# Exploring a minibinder's interface with methionine–tRNA ligase

The starting design is a helical minibinder of 80 residues that sits against loops and short strands of methionine–tRNA ligase from Candidatus Woesebacteria. All structures and binding effects here come from computation, not experiment.

Target sequence, possibly one domain of the enzyme: MDEITIDDFSKIEIRVGKVIEATLVPESSKLIKLGVSFGESGERTVFAGIKAWYQPEDLVGKNFVFVYNLKPKPMMGELSQGMMMAAEDEGEKECVLLIPDKDIPEGTRVH

Starting design: SSLAEVLEVYAERLEEAGWIDVQPGRTAEEVRQTLLSYASNYEKLAEEEPDLAEELRLNVAVLRAIAEVFEEEARREAAQ

The two are predicted to dock like this:
């Protein structure tokens, strides 16, 4: 992959989001449906392919890192507005979500 | 290749893209109803989302066409 500039990176809006609701998607082996609060930036539905590693109760009430400025994507008969960021092992054995290391308000932009 | 084969490839692409998911082991009637349910949901979204409406309506038409392919198989299964 070619190098990018800071201007390129700045096009991506990444924010802290609080998962306020999480439900399994009954027809999916991979997806969890998330209700996510971004504070004053509002609430969004985000689908995340993390069912193999996480349960809804692992997620609700906690802050995670999301890409915020994605175009809405049709998923499972609904719209997904954003992407939950995760670190995934190339061997596909591990998928680990990203969290702030200290308390910070939901909606805070990551630079 | 037949229309049914083309529609099956398209359905696989929609599943890979996350638009739908159809569980294995379903009867043809169950598959048909699942596809029609997705089409109905996306049709409602097309009314609410002008920027996505053209893509949504295209895929609604595709999902309904695929459901029609399963309609004949469902009739055969019901006759057994």
């Amino acid at each position: 992959m070619d190098e990018i500039t800071i201007d390129d990176f700045s096009k991506i809006e990444i924010r802290v989001g609080k998962v306020i609701e999480a439900t399994l998607v009954p027809e999916s082996s991979k997806l969890i449906k998330l209700g996510v609060s971004f504070g004053e930036s509002g609430e969004r539905t985000v689908f995340a392919g993390i069912k193999a590693w996480y349960q809804p109760e692992d997620l609700v009430g906690k802050n995670f890192v999301f890409v915020y400025n994605l175009k809405p994507k049709p998923m499972m008969g609904e719209l997904s507005q954003g992407m939950m960021m995760a670190a995934e092992d190339e061997g596909e054995k591990e998928c680990v979500l990203l969290i702030p290391d200290k308390d910070i308000p939901e909606g805070t932009r990551v630079h | 290749s037949s229309l049914a084969e083309v529609l099956e490839v398209y359905a696989e692409r929609l599943e890979e893209a996350g638009w739908i998911d159809v569980q294995p082991g379903r009867t043809a009637e169950e598959v048909r109803q699942t596809l029609l349910s997705y089409a109905s949901n996306y049709e409602k979204l097309a009314e609410e989302e002008p920027d996505l409406a053209e893509e949504l309506r295209l895929n609604v038409a595709v999902l309904r066409a695929i459901a029609e392919v399963f309609e004949e198989e469902a009739r055969r299964e019901a006759a057994q």

The binder's first loop reaches target Glu27, Pro74 and Met76. Its second and third helices cover the target's stretch from Pro74 to Leu79. Each mutant is made from, and compared with, the best design so far, called the parent.

## Ile20Pro/Glu49Gln

In the binder's loops, Ile20 grazes target Met76 and Glu49 rests against target Leu79. What do proline and glutamine do here?

Result: By the model, this mutant is far more likely to bind, and it becomes the parent. Pro20 meets target Leu31, while Gln49 only brushes target Leu79. Binder Trp19 shifts its packing from target Pro74 to Glu27 and Met76. Proline may favorably stiffen the loop, but neither change is tested alone.

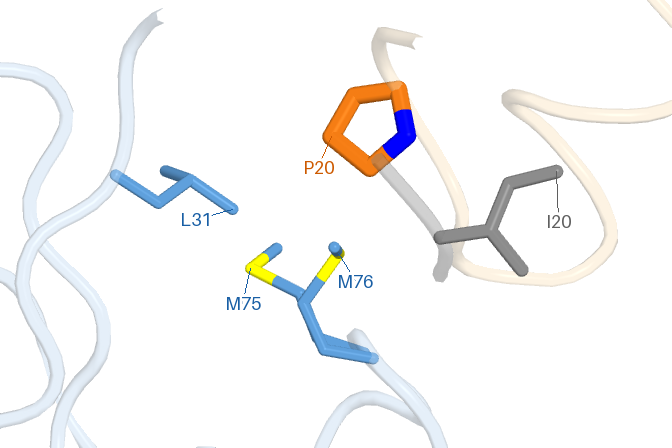
Ile20Pro, with the old side chain overlaid in gray, the new one in orange, and target Leu31, Met75 and Met76 in blue. Only one of the repeated predictions is pictured each time, with dashes for its possible hydrogen bonds; the text counts only contacts that most of the models share.

## Pro20Phe/Asp21Tyr

Pro20 touches target Leu31, and its neighbor Asp21 hydrogen-bonds to target Ser28 and Ser29. How do aromatic rings fare in this loop?

Result: Predicted binding becomes much less likely. Phe20 reaches target Leu31 and Met75, but Tyr21 loses the serine hydrogen bonds. The added hydrophobic contact may not repay that loss.

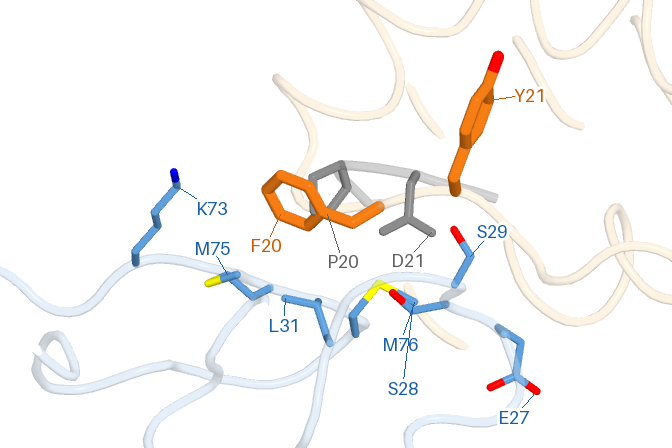
Pro20Phe/Asp21Tyr beside target Ser28, Ser29, Leu31 and Met75.

## Leu45Asn

Leu45, on helix 2, lies against target Glu78 and Leu79. What happens with a polar amide?

Result: The model finds this mutant far less likely to bind. Asn45 keeps only target Leu79, and binder Leu52 loses its contact there. Asparagine probably covers this greasy patch poorly.

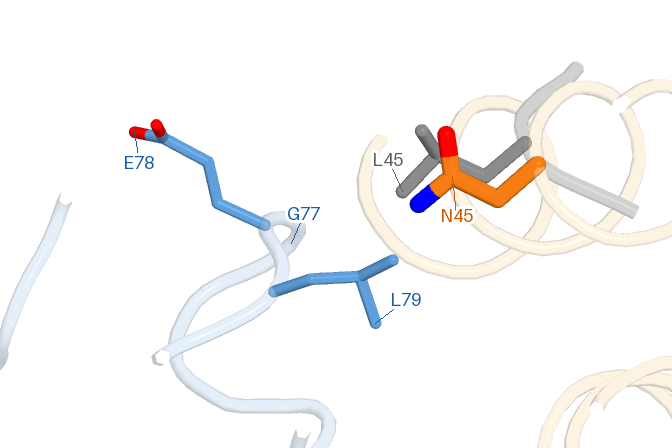
Leu45Asn beside target Gly77, Glu78 and Leu79.

## Tyr38Trp/Leu52Val

Tyr38, on helix 2, hydrogen-bonds to target Glu27 and touches Met76 and Gly77. Leu52, on helix 3, contacts target Pro72 and Leu79. What if one grows and the other shrinks?

Result: Binding is less likely, by the model. Trp38 trades its hydrogen bond for one to target Met76's backbone, while Val52 leaves target Leu79 and touches Lys71 and Pro72. Either change could be responsible.

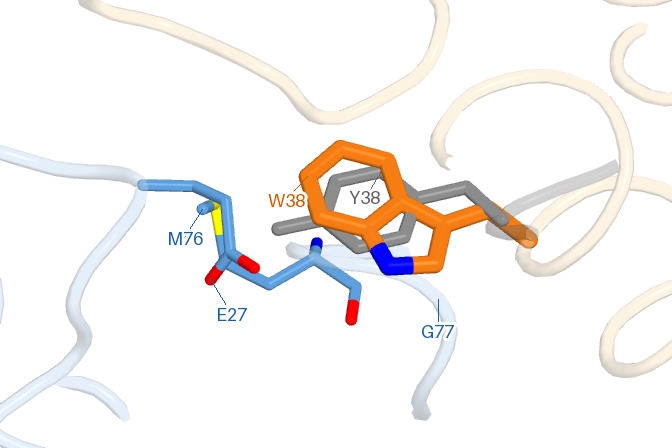
Tyr38Trp beside target Glu27, Met76 and Gly77.

## Tyr42Asn

Tyr42, on helix 2, nestles against target Pro74, Gly77 and Glu78, hydrogen-bonding to the backbone of Met75 and Gly77. How does asparagine compare?

Result: The mutant is predicted to be far less likely to bind. Asn42 merely grazes target Pro74. It seems too short to supply either the ring's surface or the hydroxyl's hydrogen bonds.

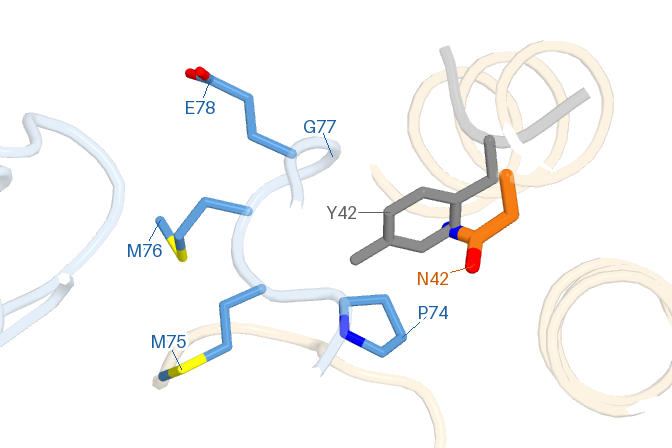
Tyr42Asn with target Pro74 through Glu78.

## Asn41Met/Leu52Val

Asn41, on helix 2, touches target Gly77, while Leu52 spans target Pro72 and Leu79. What comes of pairing methionine with valine?

Result: Modelled binding is much less likely. Met41 keeps the same contact, but Val52 only skims target Lys71, Pro72 and Leu79. Valine's shorter reach is a plausible cause, though it is not isolated.

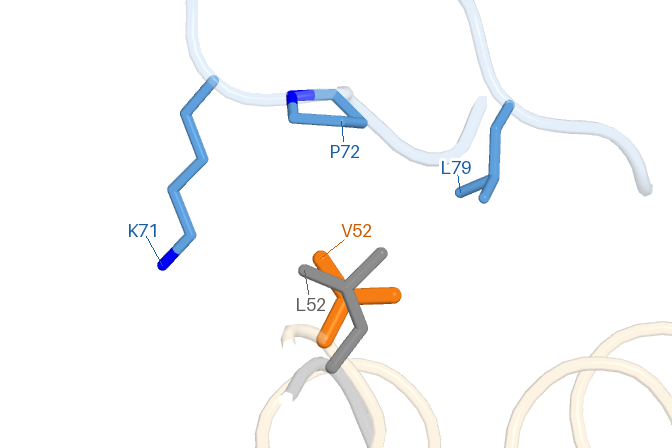
Leu52Val beside target Lys71, Pro72 and Leu79.

## Glu55Pro

Glu55, on helix 3, forms a salt bridge with target Lys71 and touches Pro74. What does proline do here?

Result: The model rates binding less likely. Pro55 makes no lasting target contact. The lost charge pairing probably matters, and proline may also distort the helix.

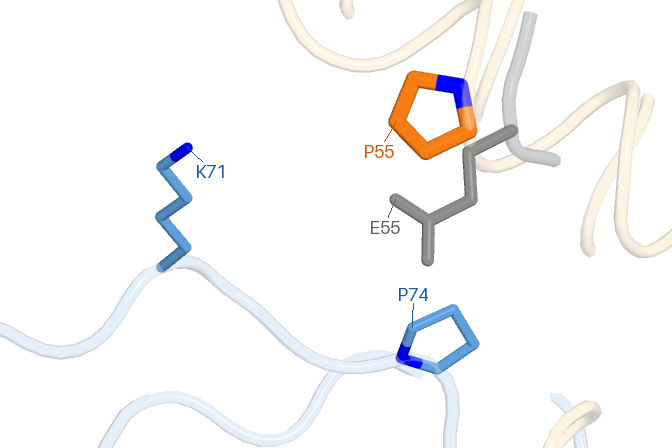
Glu55Pro with target Lys71 and Pro74.

## Leu56Arg

Leu56, also on helix 3, rests on target Pro74. How does a long, charged side chain fare?

Result: This mutant is far less likely to bind, by the model. Arg56 contacts target Leu79 instead, and binder Leu52 loses that contact. The charge may disrupt a hydrophobic cluster.

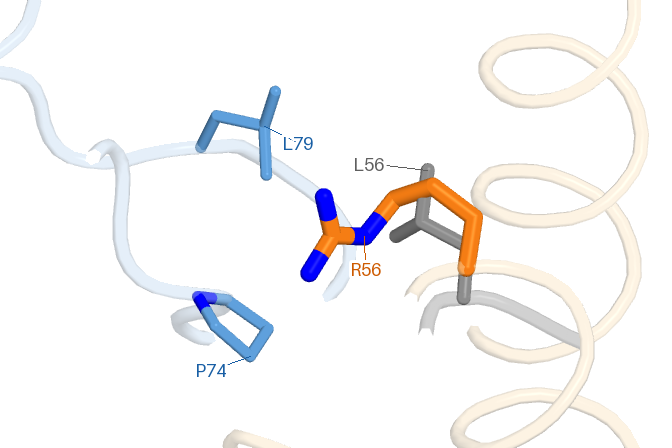
Leu56Arg beside target Pro74 and Leu79.

## Asp21Thr

Besides bonding to target Ser28 and Ser29, the loop's Asp21 leans on target Lys30. What if it becomes threonine?

Result: Binding is computed to be less likely. Thr21 is left with a backbone hydrogen bond to target Glu27. Its hydroxyl apparently cannot replace a carboxylate among the serines.

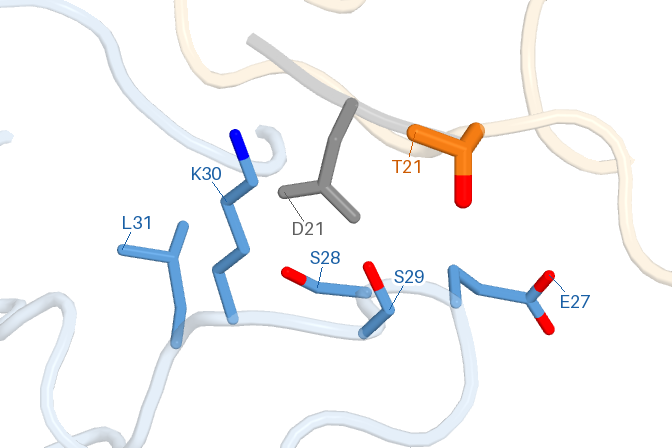
Asp21Thr with target Glu27 through Leu31.

## Arg26Lys/Leu56Ile

The binder's loop residue Arg26 hydrogen-bonds to target Pro26's backbone and touches Glu27. Leu56 sits on target Pro74. What do two conservative changes bring?

Result: By the model, the pair is far less likely to bind. Lys26 has no persistent target contact, and Ile56 scarcely reaches target Pro74. Leucine's shape may matter, but the two effects cannot be separated.

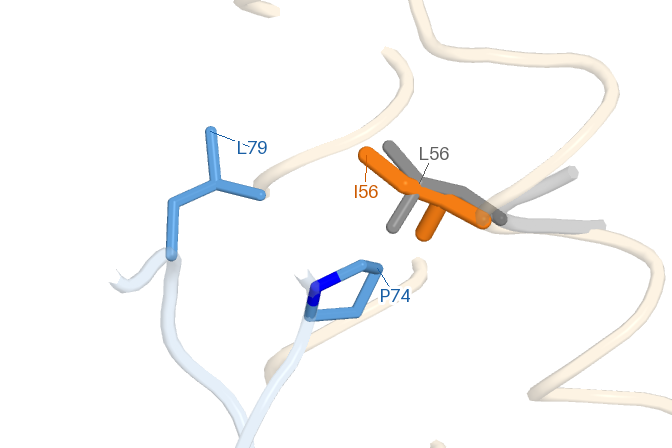
Leu56Ile with target Pro74 and Leu79.

## Asn41Arg

Asn41 lies against target Gly77. What does arginine's longer reach do?

Result: The predicted chance of binding falls. Arg41 keeps that contact and adds a hydrogen bond to target Met76's backbone, while binder Gln23 loses its backbone bond to target Glu27. The local contacts do not explain the decline.

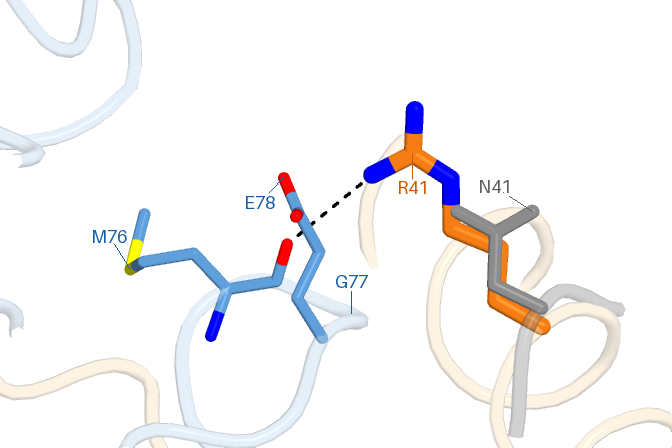
Asn41Arg beside target Met76, Gly77 and Glu78.

## Gln23Asp/Asn41Glu

The loop's Gln23 runs along target Glu27, Ser28 and Ser29, bonding to the backbone there, and Asn41 touches target Gly77. What if both turn acidic?

Result: The mutant is less likely to bind, by the model. Asp23 retains only the backbone bond to target Glu27, and Glu41 still meets target Gly77. Lost packing or repulsion from target Glu27 and Glu78 could contribute.

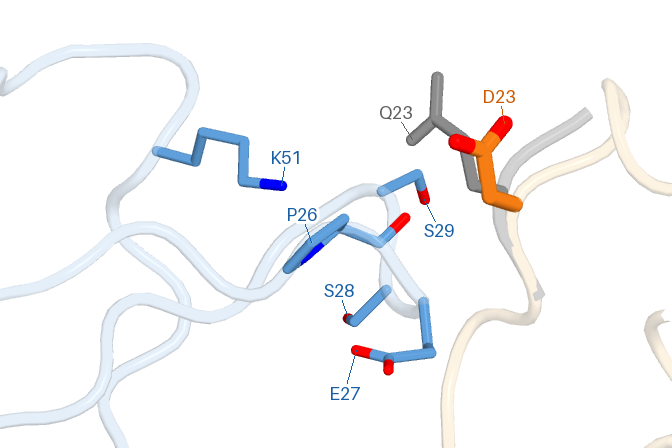
Gln23Asp with target Pro26 through Ser29, and Lys51.

## Leu52Arg/Glu55Ala

On helix 3, Leu52 contacts target Pro72 and Leu79, and Glu55 pairs with target Lys71. How do arginine and alanine compare?

Result: The model makes binding much less likely. Arg52 keeps only target Pro72, and Ala55 has no steady partner. Losing both hydrophobic contact and the salt bridge is the probable cost.

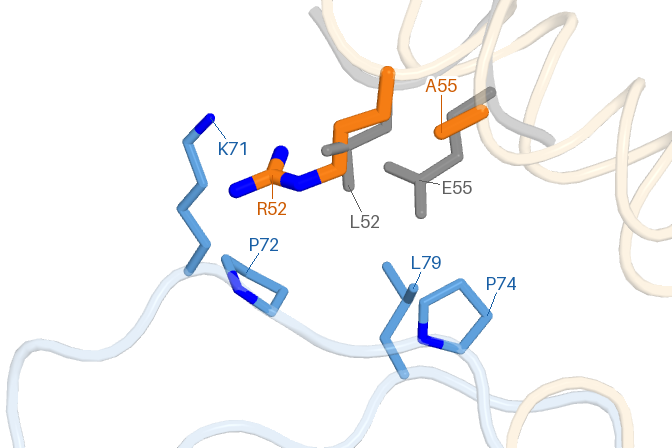
Leu52Arg/Glu55Ala with target Lys71, Pro72, Pro74 and Leu79.

## Asp21Asn/Asn41Gln

Asp21 engages target Ser28, Ser29 and Lys30, while Asn41 meets target Gly77. What follows from neutralizing one and lengthening the other?

Result: Predicted binding is far less likely. Asn21 holds only a hydrogen bond to target Ser29, and binder Trp19 and Pro20 lose packing. Gln41 stays on target Gly77. Aspartate's charge may help seat the loop, though Gln41 could share the blame.

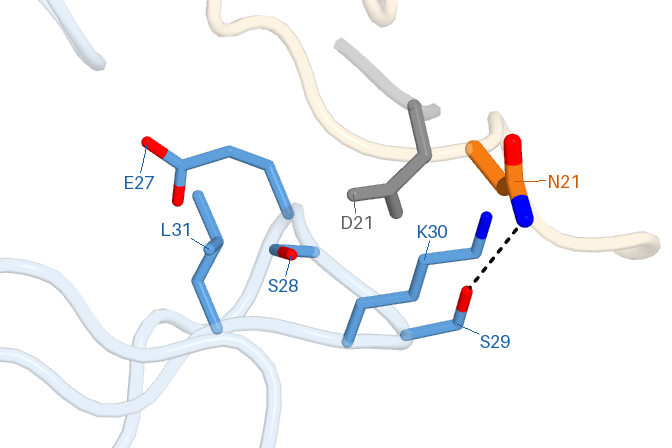
Asp21Asn with target Glu27 through Leu31.

## Arg26Leu

Binder Arg26 bonds to the backbone of target Pro26 and leans on Glu27. What happens with a hydrophobic side chain?

Result: This mutant is more likely to bind, by the model, and becomes the parent. Leu26 gives up the hydrogen bond and only brushes target Glu27, so the contacts leave the gain unexplained.

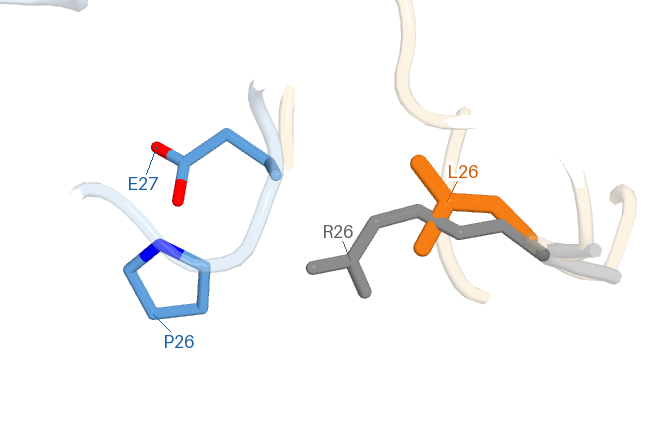
Arg26Leu beside target Pro26 and Glu27.

## Val60Ala

Val60, on helix 3, has no consistent contact with the target. Does trimming it matter?

Result: The model finds binding about as likely as before, and the parent stays. Ala60 also lacks a target partner, which probably explains the indifference.

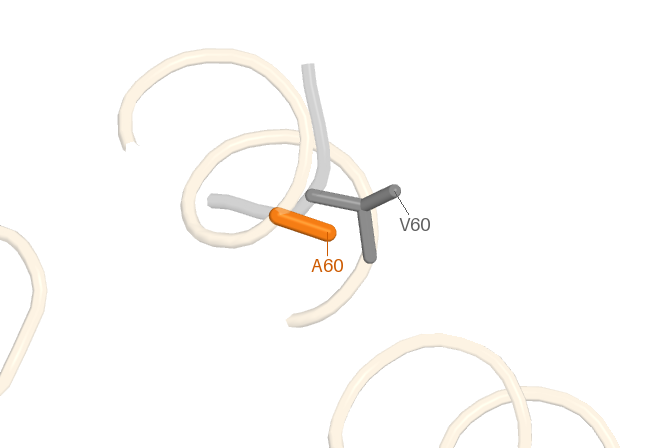
Val60Ala, with no target residue near enough to draw.

## Tyr38Met

Tyr38 hydrogen-bonds to target Glu27 and covers Met76 and Gly77. How does flexible methionine fare?

Result: Binding is predicted to be more likely, and the change is carried forward. Met38 leaves target Glu27 but keeps Met76 and Gly77, while binder Pro20 gains a backbone hydrogen bond to target Ser28. A slimmer side chain may let the loop settle.

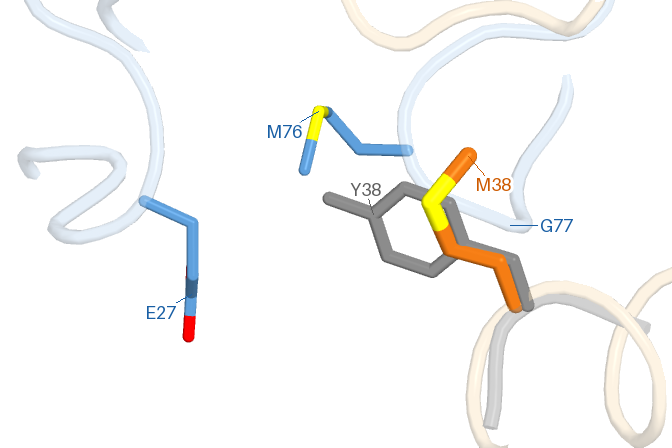
Tyr38Met beside target Glu27, Met76 and Gly77.

## Gly18Phe

Gly18, just past helix 1, shares a backbone hydrogen bond with target Met76. What does adding a ring do?

Result: By the model, the mutant is far less likely to bind. Phe18 keeps the bond and adds contact with target Pro74 and Met75, so the contacts offer no explanation. The turn may need glycine's backbone freedom.

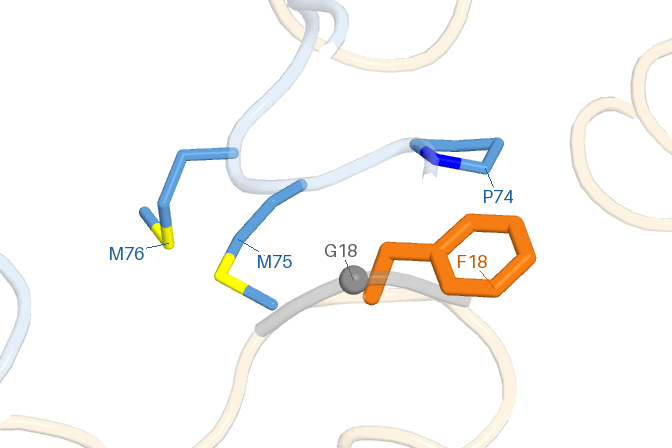
Gly18Phe beside target Pro74, Met75 and Met76.

## The final design

The best design carries Ile20Pro/Arg26Leu/Tyr38Met/Glu49Gln. It is predicted to be far more likely to bind than the start, and its interface is modelled with confidence.

Final sequence: SSLAEVLEVYAERLEEAGWPDVQPGLTAEEVRQTLLSMASNYEKLAEEQPDLAEELRLNVAVLRAIAEVFEEEARREAAQ

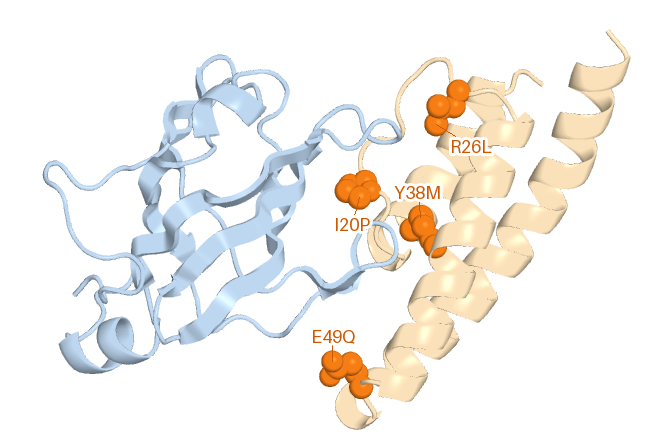
The final complex, with the target pale blue, the binder pale orange and the changed side chains as orange spheres.

## What this target wants

The predictions favor a binder that holds two target segments together. Along target Glu27 to Leu31, they favor a loop with bulky Trp19, compact Pro20, negatively charged Asp21 and long, neutral Gln23. In the final design, Asp21 forms a salt bridge with target Lys30. Glycine is preferred over phenylalanine at binder position 18.

Along target Lys71 to Leu79, they favor Tyr42's ring and hydroxyl, surrounded by leucines at binder positions 45, 52 and 56, with acidic Glu55 facing target Lys71. Flexible, hydrophobic methionine suits binder position 38, and no longer side chain tried at 41 improves on asparagine. Leucine is preferred at 26, while 60 tolerates alanine.

The model disfavors polar or charged replacements in the leucine cluster, proline at 55, and giving up Asp21 or Tyr42. Extra contacts alone are a poor guide: Asn41Arg adds a hydrogen bond and lowers the predicted chance of binding, while Arg26Leu loses one and raises it.